# A Helical Minibinder Against a DUF6017 Domain

The surface that this binder covered is a mostly helical patch on a DUF6017 domain-containing protein from Eubacteriales. A short stretch of hydrophobic side chains lies there among acidic residues and lysines. The binder, 93 residues long, met it chiefly with its first and third helices.

Target sequence: MEAYRQVIKENIEYDILSVKLKSDISMLDEIVDLLTETVCTGKSSLVIAGDTYPAAVVKSKLLKLNSEHIEYVIDCMHANTTDIRNIKKYLLAALFNAPSTIDSYYTSKVNHDMYGGNYE

Starting binder: SRSIPQVMREIYRVQSYRAAVIDAIASTRRRIERAANGLPPAPEDREEAAADEGKSVGEKIRNLREKLIYVNKILIKLENRLRELARALRALQ

In silico complex, binder last:
Amino acid sequence: MEAYRQVIKENIEYDILSVKLKSDISMLDEIVDLLTETVCTGKSSLVIAGDTYPAAVVKSKLLKLNSEHIEYVIDCMHANTTDIRNIKKYLLAALFNAPSTIDSYYTSKVNHDMYGGNYE
Amino acid sequence: SRSIPQVMREIYRVQSYRAAVIDAIASTRRRIERAANGLPPAPEDREEAAADEGKSVGEKIRNLREKLIYVNKILIKLENRLRELARALRALQ
Repeated sequence: MEAYRQVIKENIEYDILSVKLKSDISMLDEIVDLLTETVCTGKSSLVIAGDTYPAAVVKSKLLKLNSEHIEYVIDCMHANTTDIRNIKKYLLAALFNAPSTIDSYYTSKVNHDMYGGNYE
Repeated sequence: SRSIPQVMREIYRVQSYRAAVIDAIASTRRRIERAANGLPPAPEDREEAAADEGKSVGEKIRNLREKLIYVNKILIKLENRLRELARALRALQ
């Protein structure tokens, strides 16, 4: 469990995020705990957002998450007010799907600044 | 394998992290100075400083100096990444 926790922290750049995410650091720590628990599951399959996946597929996707995915998920969570038990369920679904949804999300909000600026 | 838009997106992201770390350095220095002078934390630092309630002034300053070393190391790492990204961008243009 501790070995996977350190790998996850390295992949998401926890050292940088912990400095940047001031008031959200407790959510960052909850995300690290949730990712570690899920990656270390003894189950053969997991249910995420109503669909069943082989545990190996879930583990592989969660281990590929980076700092941009984590910030995106935290941004998404700021739009929601839910209790802690519901937050765990929604966090896991958001994290699992983050690589597939992040480009669409940021294209509409932030990515315009990168392409609309003058870089000549 | 990286494109110009990909490198530019990475530069933007790393610059955002650098700005946050610079703010953390400024905050940490301000907290050390005020603690050394017997002053309460500045208004912008109150939330973070609340975790130090009950600690001696010496313990607070020691912890803040350790944090300052930590955040300065992150700044160096981020500045190195920006130099590498700038080099990569020039090679693509």

At the start, binder helix 1 reached target I16, L17, K20, S67, E68 and E71, while helix 3 lay along target D15, I16 and V19. Both helices formed salt bridges with target E13. Each trial mutated the best design so far and was compared with it. All structures and effects described here come from a structural model and, however plausible, have not been verified by experiment.

## The acidic residues and the helix beside them

Trial 1 made R13→H in binder helix 1. The arginine formed a salt bridge with target E13, hydrogen-bonded to S67 and packed against E68. Predicted binding was weaker. Histidine touched only E68, gaining a hydrogen bond there, and binder V71 and I74 lost contacts with target V19 and D15. A shorter, mostly neutral side chain probably could not serve this acidic site as well.

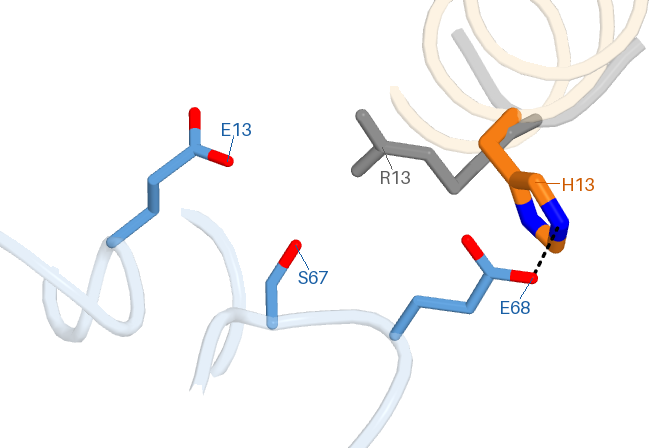
R13→H beside target E13, S67 and E68, with the old side chain in gray, the new one in orange and target residues in blue. Dashes in these pictures mark polar contacts in a single prediction; the text follows the consensus of the predictions, so the two can differ.

Trial 2 introduced Y70→F in helix 3, where the tyrosine rested against target D15. The modelled interaction got stronger, and F70 was kept. The ring still met D15 and now reached target V19, although binder K77 lost its salt bridge to D15. Removing the hydroxyl may have suited the ring to this partly nonpolar surface.

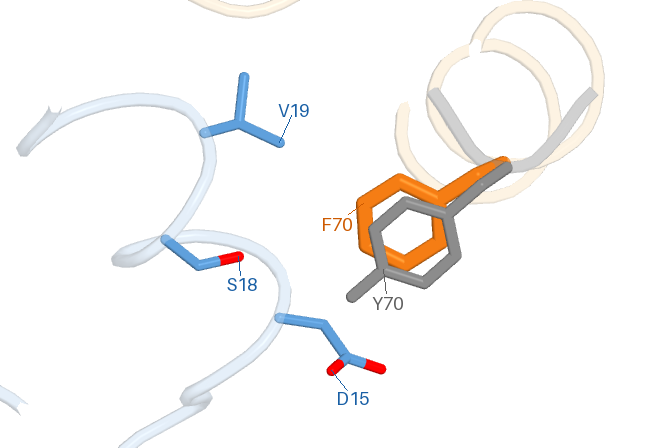
Y70→F with target D15, S18 and V19.

Trial 3 combined I74→V and R81→L in helix 3. The isoleucine packed against target D15 and I16, and the arginine paired with target E13. This design came out far behind in the prediction. Valine touched only I16, leucine made no lasting contact, and binder R13 also lost its bridge to E13. Reduced packing and lost charge pairing could both have contributed.

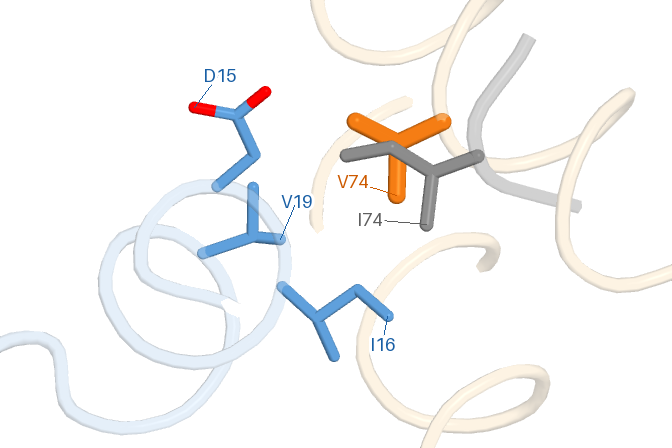
I74→V with target D15, I16 and V19.

Trial 4 paired P5→Y, early in helix 1, with I74→L. The proline had no regular partner on the target, while the isoleucine lay on D15 and I16. The variant was predicted to bind more tightly, and both mutations were carried forward. Y5 reached target V110 and L74 preserved both contacts, though binder F70 let go of V19. The tyrosine may have usefully widened the interface, but neither mutation was tested alone.

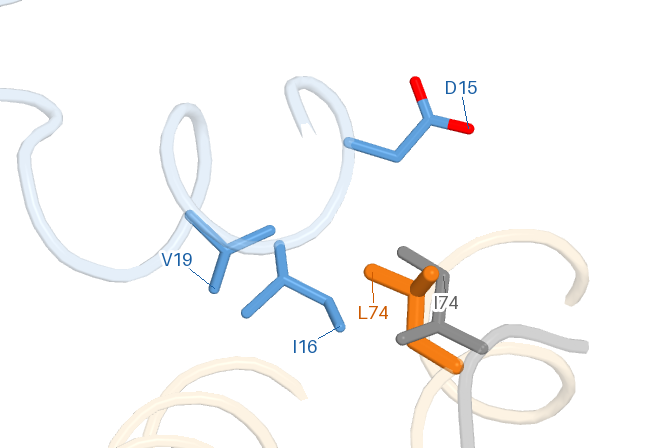
I74→L with target D15, I16 and V19.

Trial 5 tested R81→Y, replacing the arginine that bridged to target E13. Predicted binding was much weaker. Tyrosine found no stable contact, so the design apparently gave up a salt bridge for nothing in return.

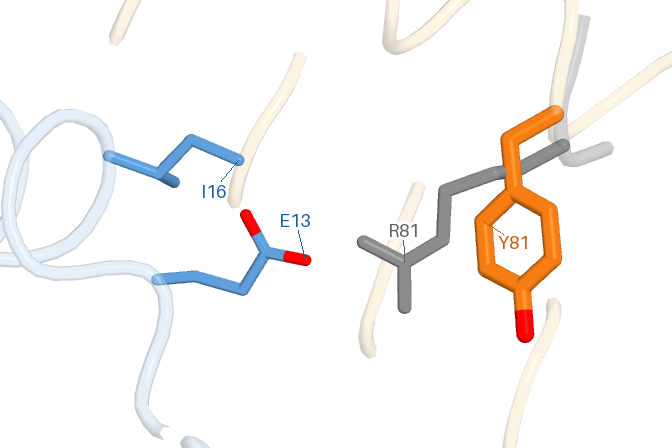
R81→Y with target E13 and I16.

## The centre of the interface and its neighbours

Trial 6 made Y17→H in helix 1. This tyrosine packed against target I16, L17, K20, S67 and E71, and hydrogen-bonded to the last two. The modelled interaction became far weaker. Histidine retained only the I16 packing and the S67 hydrogen bond, suggesting that its smaller ring could not span the site.

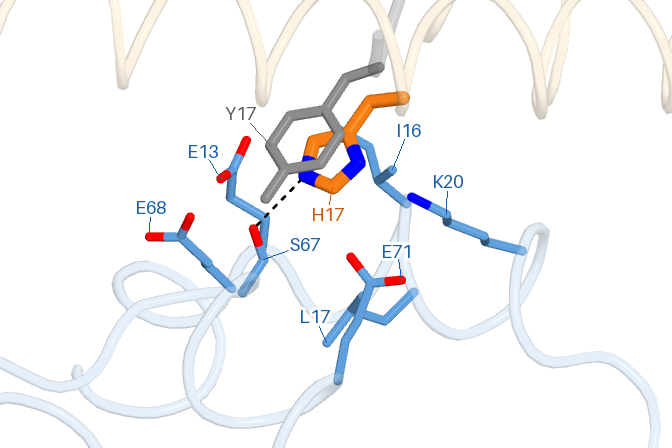
Y17→H among target E13, I16, L17, K20, S67, E68 and E71.

Trial 7 tried R13→K at the binder arginine touching target E13, S67 and E68. Predicted binding was essentially unchanged, and arginine stayed. Lysine lost the S67 hydrogen bond but kept the E13 salt bridge and the E68 packing. Together with the histidine result, this suggested that length and positive charge mattered more than that bond.

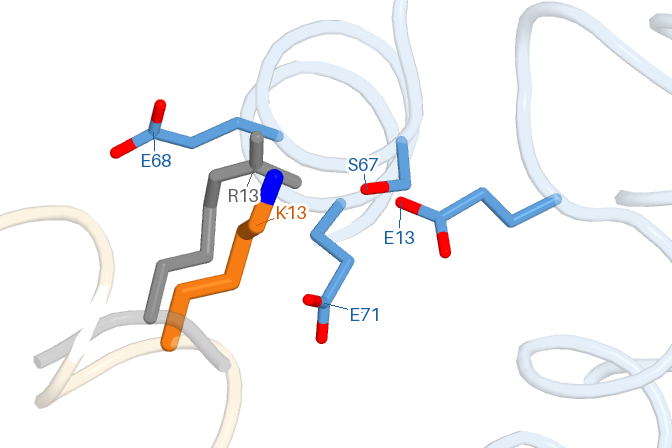
R13→K with target E13, S67, E68 and E71.

In trial 8, L74→N replaced the leucine lying on target D15 and I16. The design fell far behind in the prediction. Asparagine touched I16 alone, although binder F70 regained target V19. A polar amide was probably a poor cover for the hydrophobic I16.

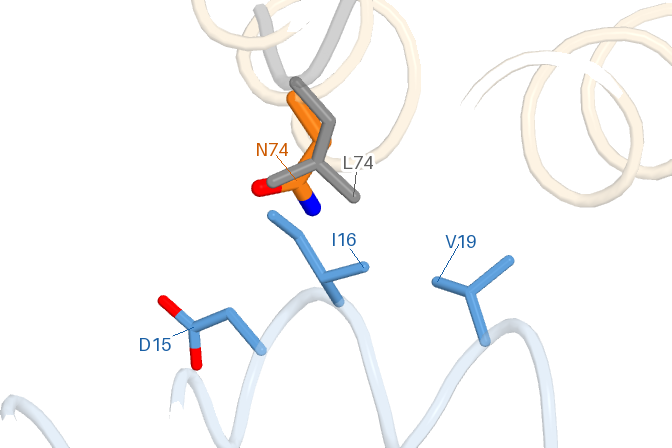
L74→N with target D15, I16 and V19.

Trial 9 introduced S16→Y in helix 1, where serine hydrogen-bonded to target K20. The variant was predicted to bind much more weakly. Tyrosine kept that bond and added packing on K20, and binder F70, V71 and L74 all gained contact with target V19. However, binder E48 lost its salt bridge to target K22. The bulky ring may have disturbed the fit, though the contacts do not readily explain so large a decline.

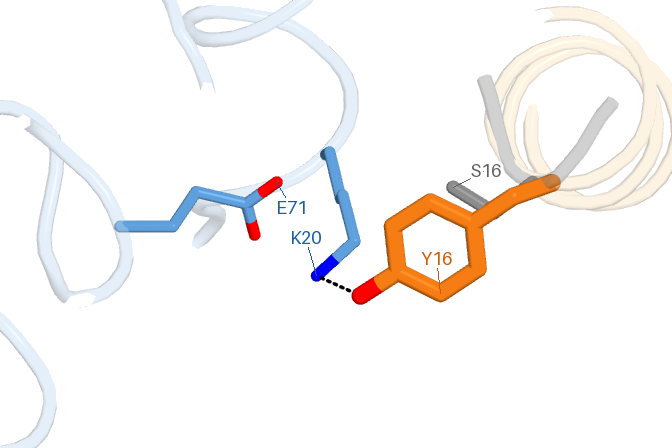
S16→Y with target K20 and E71.

Trial 10 combined R13→Q with E48→A in helix 2. The arginine engaged target E13, S67 and E68, and the glutamate paired with target K22. Predicted binding dropped sharply. The binder shifted on the target, with glutamine only grazing E68 and E71 and alanine holding no contact. Losing two salt bridges was a likely cause, but their shares could not be separated.

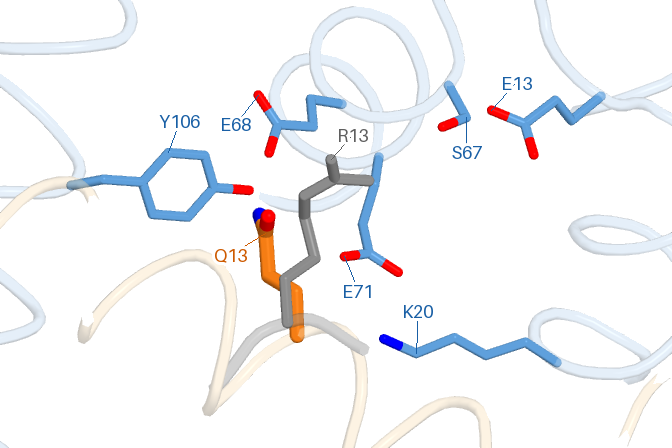
R13→Q with target E13, K20, S67, E68, E71 and Y106.

Trial 11 made Y17→F and F70→I together. The tyrosine occupied the site between target I16 and E71, and the phenylalanine leaned on target D15. The modelled interaction got much weaker. F17 kept most of the packing but lost touch with S67 and both hydrogen bonds, while I70 had no persistent contact. Either loss could have been responsible.

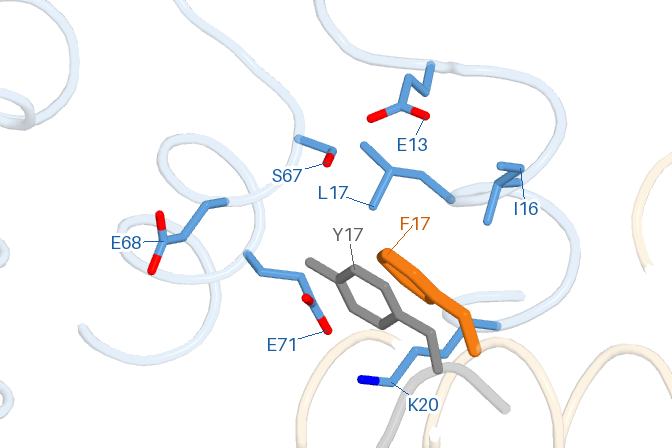
Y17→F among target E13, I16, L17, K20, S67, E68 and E71.

## Along binder helix 1

Trial 12 tested R9→G. In the best design so far, this arginine formed a salt bridge with target E68 and packed on Y106. The variant came out far behind in the prediction, and the model could not place it on the target with confidence. Glycine removes the side chain and tends to destabilize helices, and both effects may have counted.

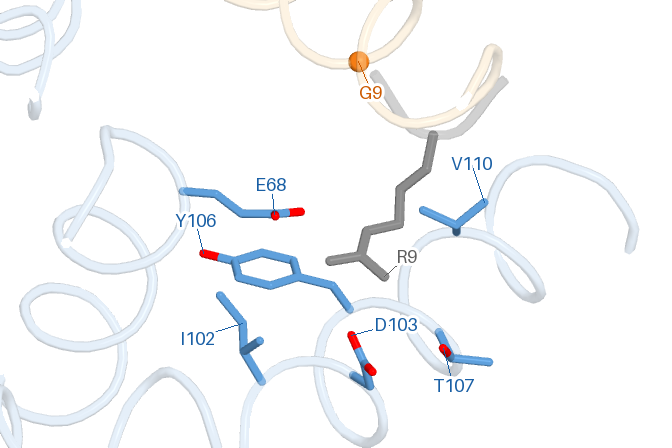
R9→G, with the variant laid onto the earlier design's pose, beside target E68, I102, D103, Y106, T107 and V110.

Trial 13 joined A20→L with A24→S. The first alanine sat against target K20, and the second only brushed V19. Predicted binding was far weaker. Leucine touched both V19 and K20, and serine remained marginal. Meanwhile, binder S16 lost its hydrogen bond to K20, and binder Y17 lost contact with target L17. The larger leucine may have crowded its neighbours, although the serine could not be ruled out.

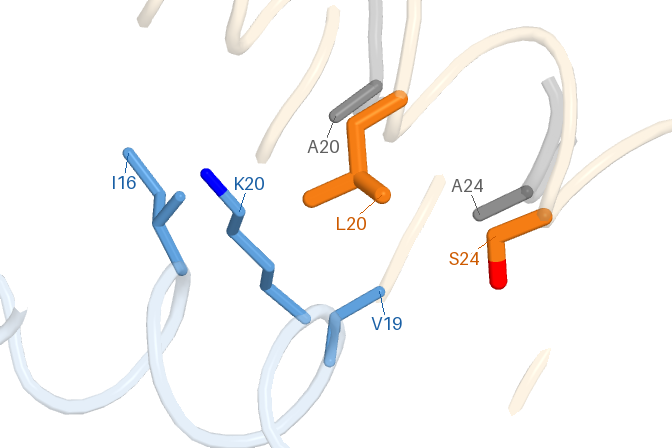
A20→L and A24→S with target I16, V19 and K20.

Trial 14 made Y17→F alone, removing the hydroxyl that bonded to target S67 and E71. The design was predicted to bind far more weakly. Phenylalanine preserved all of the tyrosine's packing but neither hydrogen bond, which pointed to the hydroxyl as a key part of this site. That loss could also have been enough to explain trial 11.

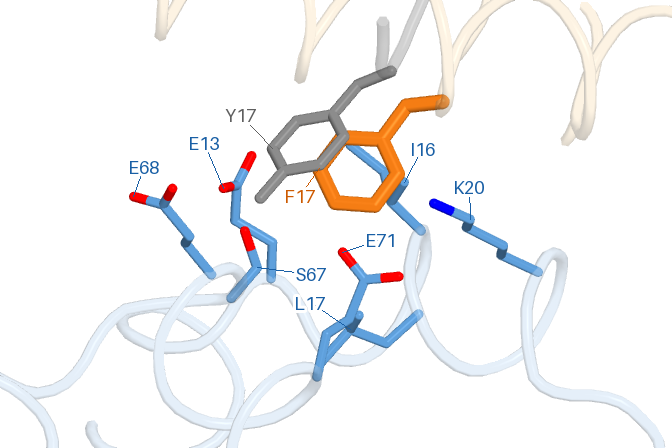
Y17→F among target E13, I16, L17, K20, S67, E68 and E71.

## The end of helix 3 and the rim of the interface

Trial 15 introduced R81→F in place of the arginine paired with target E13. The modelled interaction weakened greatly. Phenylalanine scarcely reached E13, and binder K77 took over a salt bridge to that glutamate from binder R13. Like tyrosine, this ring seemed to offer too little contact to replace the arginine.

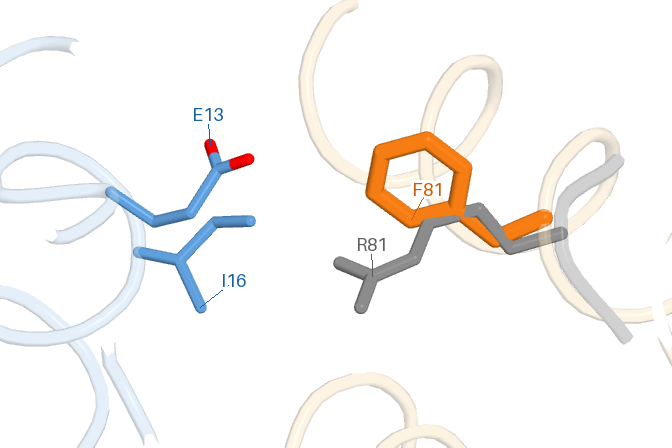
R81→F with target E13 and I16.

Trial 16 tried R81→W at the same arginine, again removing its salt bridge to target E13. The variant came out ahead in the prediction, and W81 was retained. Tryptophan packed against E13, and binder K77 again replaced R13 as the glutamate's charged partner. Because that exchange also occurred with phenylalanine, the gain more likely came from the larger indole ring reaching the target.

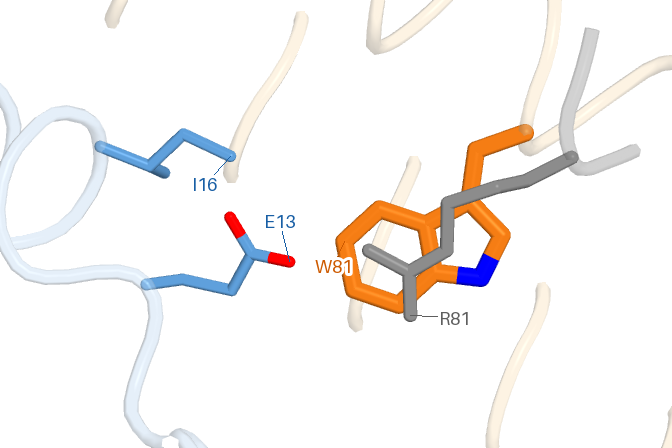
R81→W with target E13 and I16.

Trial 17 made R90→K near the binder's C-terminus, where arginine had no consistent target contact. The prediction showed no real change in binding, so R90 remained. Lysine also stayed clear of the target, as might be expected for a conservative change outside the interface.

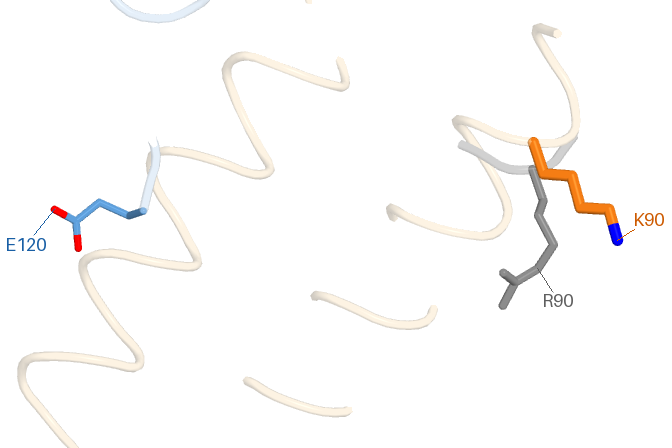
R90→K with target E120.

Trial 18 combined M8→W and A20→E in helix 1. The methionine had no steady partner by this stage, and the alanine lay against target K20. Predicted binding was much weaker. The binder moved on the target, W8 found no partner, and E20 packed on K20 without forming a salt bridge. Crowding at binder position 20 would fit both this trial and trial 13, but each included a second mutation.

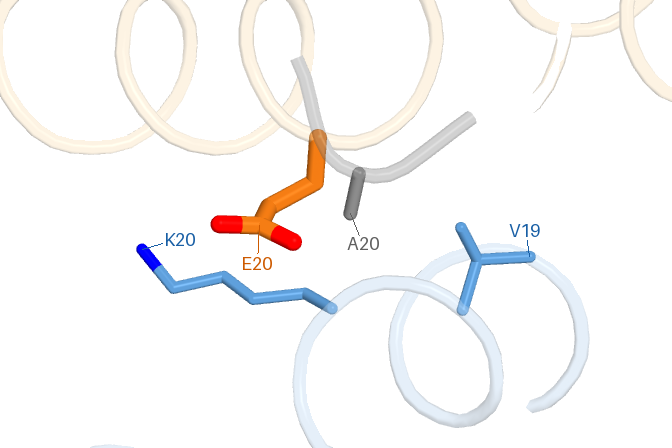
A20→E with target V19 and K20.

Trial 19 tested W81→T, replacing the ring that packed on target E13. The design was predicted to bind much more weakly. Threonine made no lasting contact, and the salt bridge to E13 passed from binder K77 back to R13. The short side chain presumably could not reach the target.

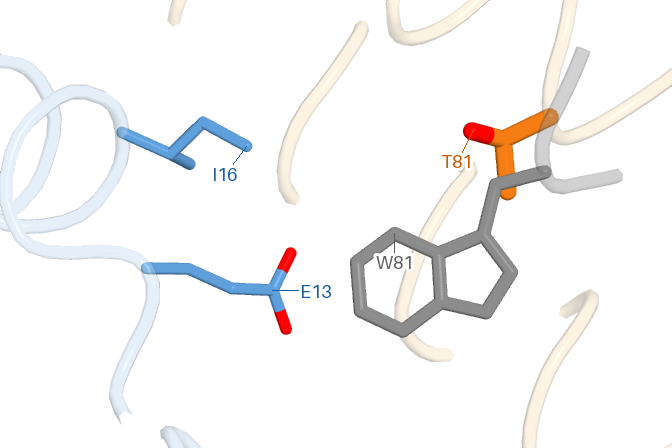
W81→T with target E13 and I16.

## The complex as a whole

The best design overall came from trial 16 and carried P5→Y, Y70→F, I74→L and R81→W. It was predicted to bind far more tightly than the starting design, with a confidently modelled interface.

Final binder: SRSIYQVMREIYRVQSYRAAVIDAIASTRRRIERAANGLPPAPEDREEAAADEGKSVGEKIRNLREKLIFVNKLLIKLENWLRELARALRALQ

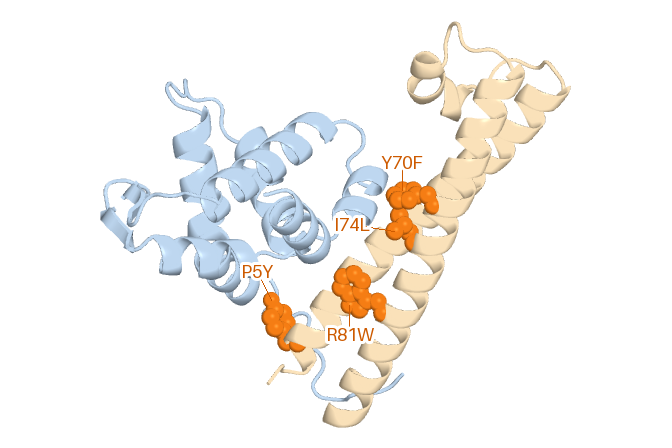
The whole final complex, with the target in pale blue, the binder in pale orange and the side chains that differ from the start as orange spheres.

## What the target wants from a binder

The predictions favor a tyrosine at binder position 17, with its ring packed against target I16, L17 and K20 and its hydroxyl bonded to S67 and E71. Near the target's glutamates they favor long, positive side chains: arginine at binder position 9, and arginine or lysine at 13. Binder K77 and E48 supplied further salt bridges, to target E13 and K22, though neither was mutated alone.

Along helix 3, the preferred side chains were phenylalanine at 70 and leucine at 74, which covered target D15 and I16 together with binder L78. Position 81 needed a side chain that reached target E13, and tryptophan did better than arginine. Binder Y5 extended the interface to target V110 and the backbone of Y106, although its own contribution was not isolated.

The predictions argue against removing the hydroxyl at binder position 17, or placing glycine at 9, short neutral residues at 13, asparagine at 74, or phenylalanine, tyrosine or threonine at 81. Beside target K20 they favor a small serine at binder position 16 and, less certainly, alanine at 20, since bulkier residues there accompanied weaker predicted binding even when they added contacts.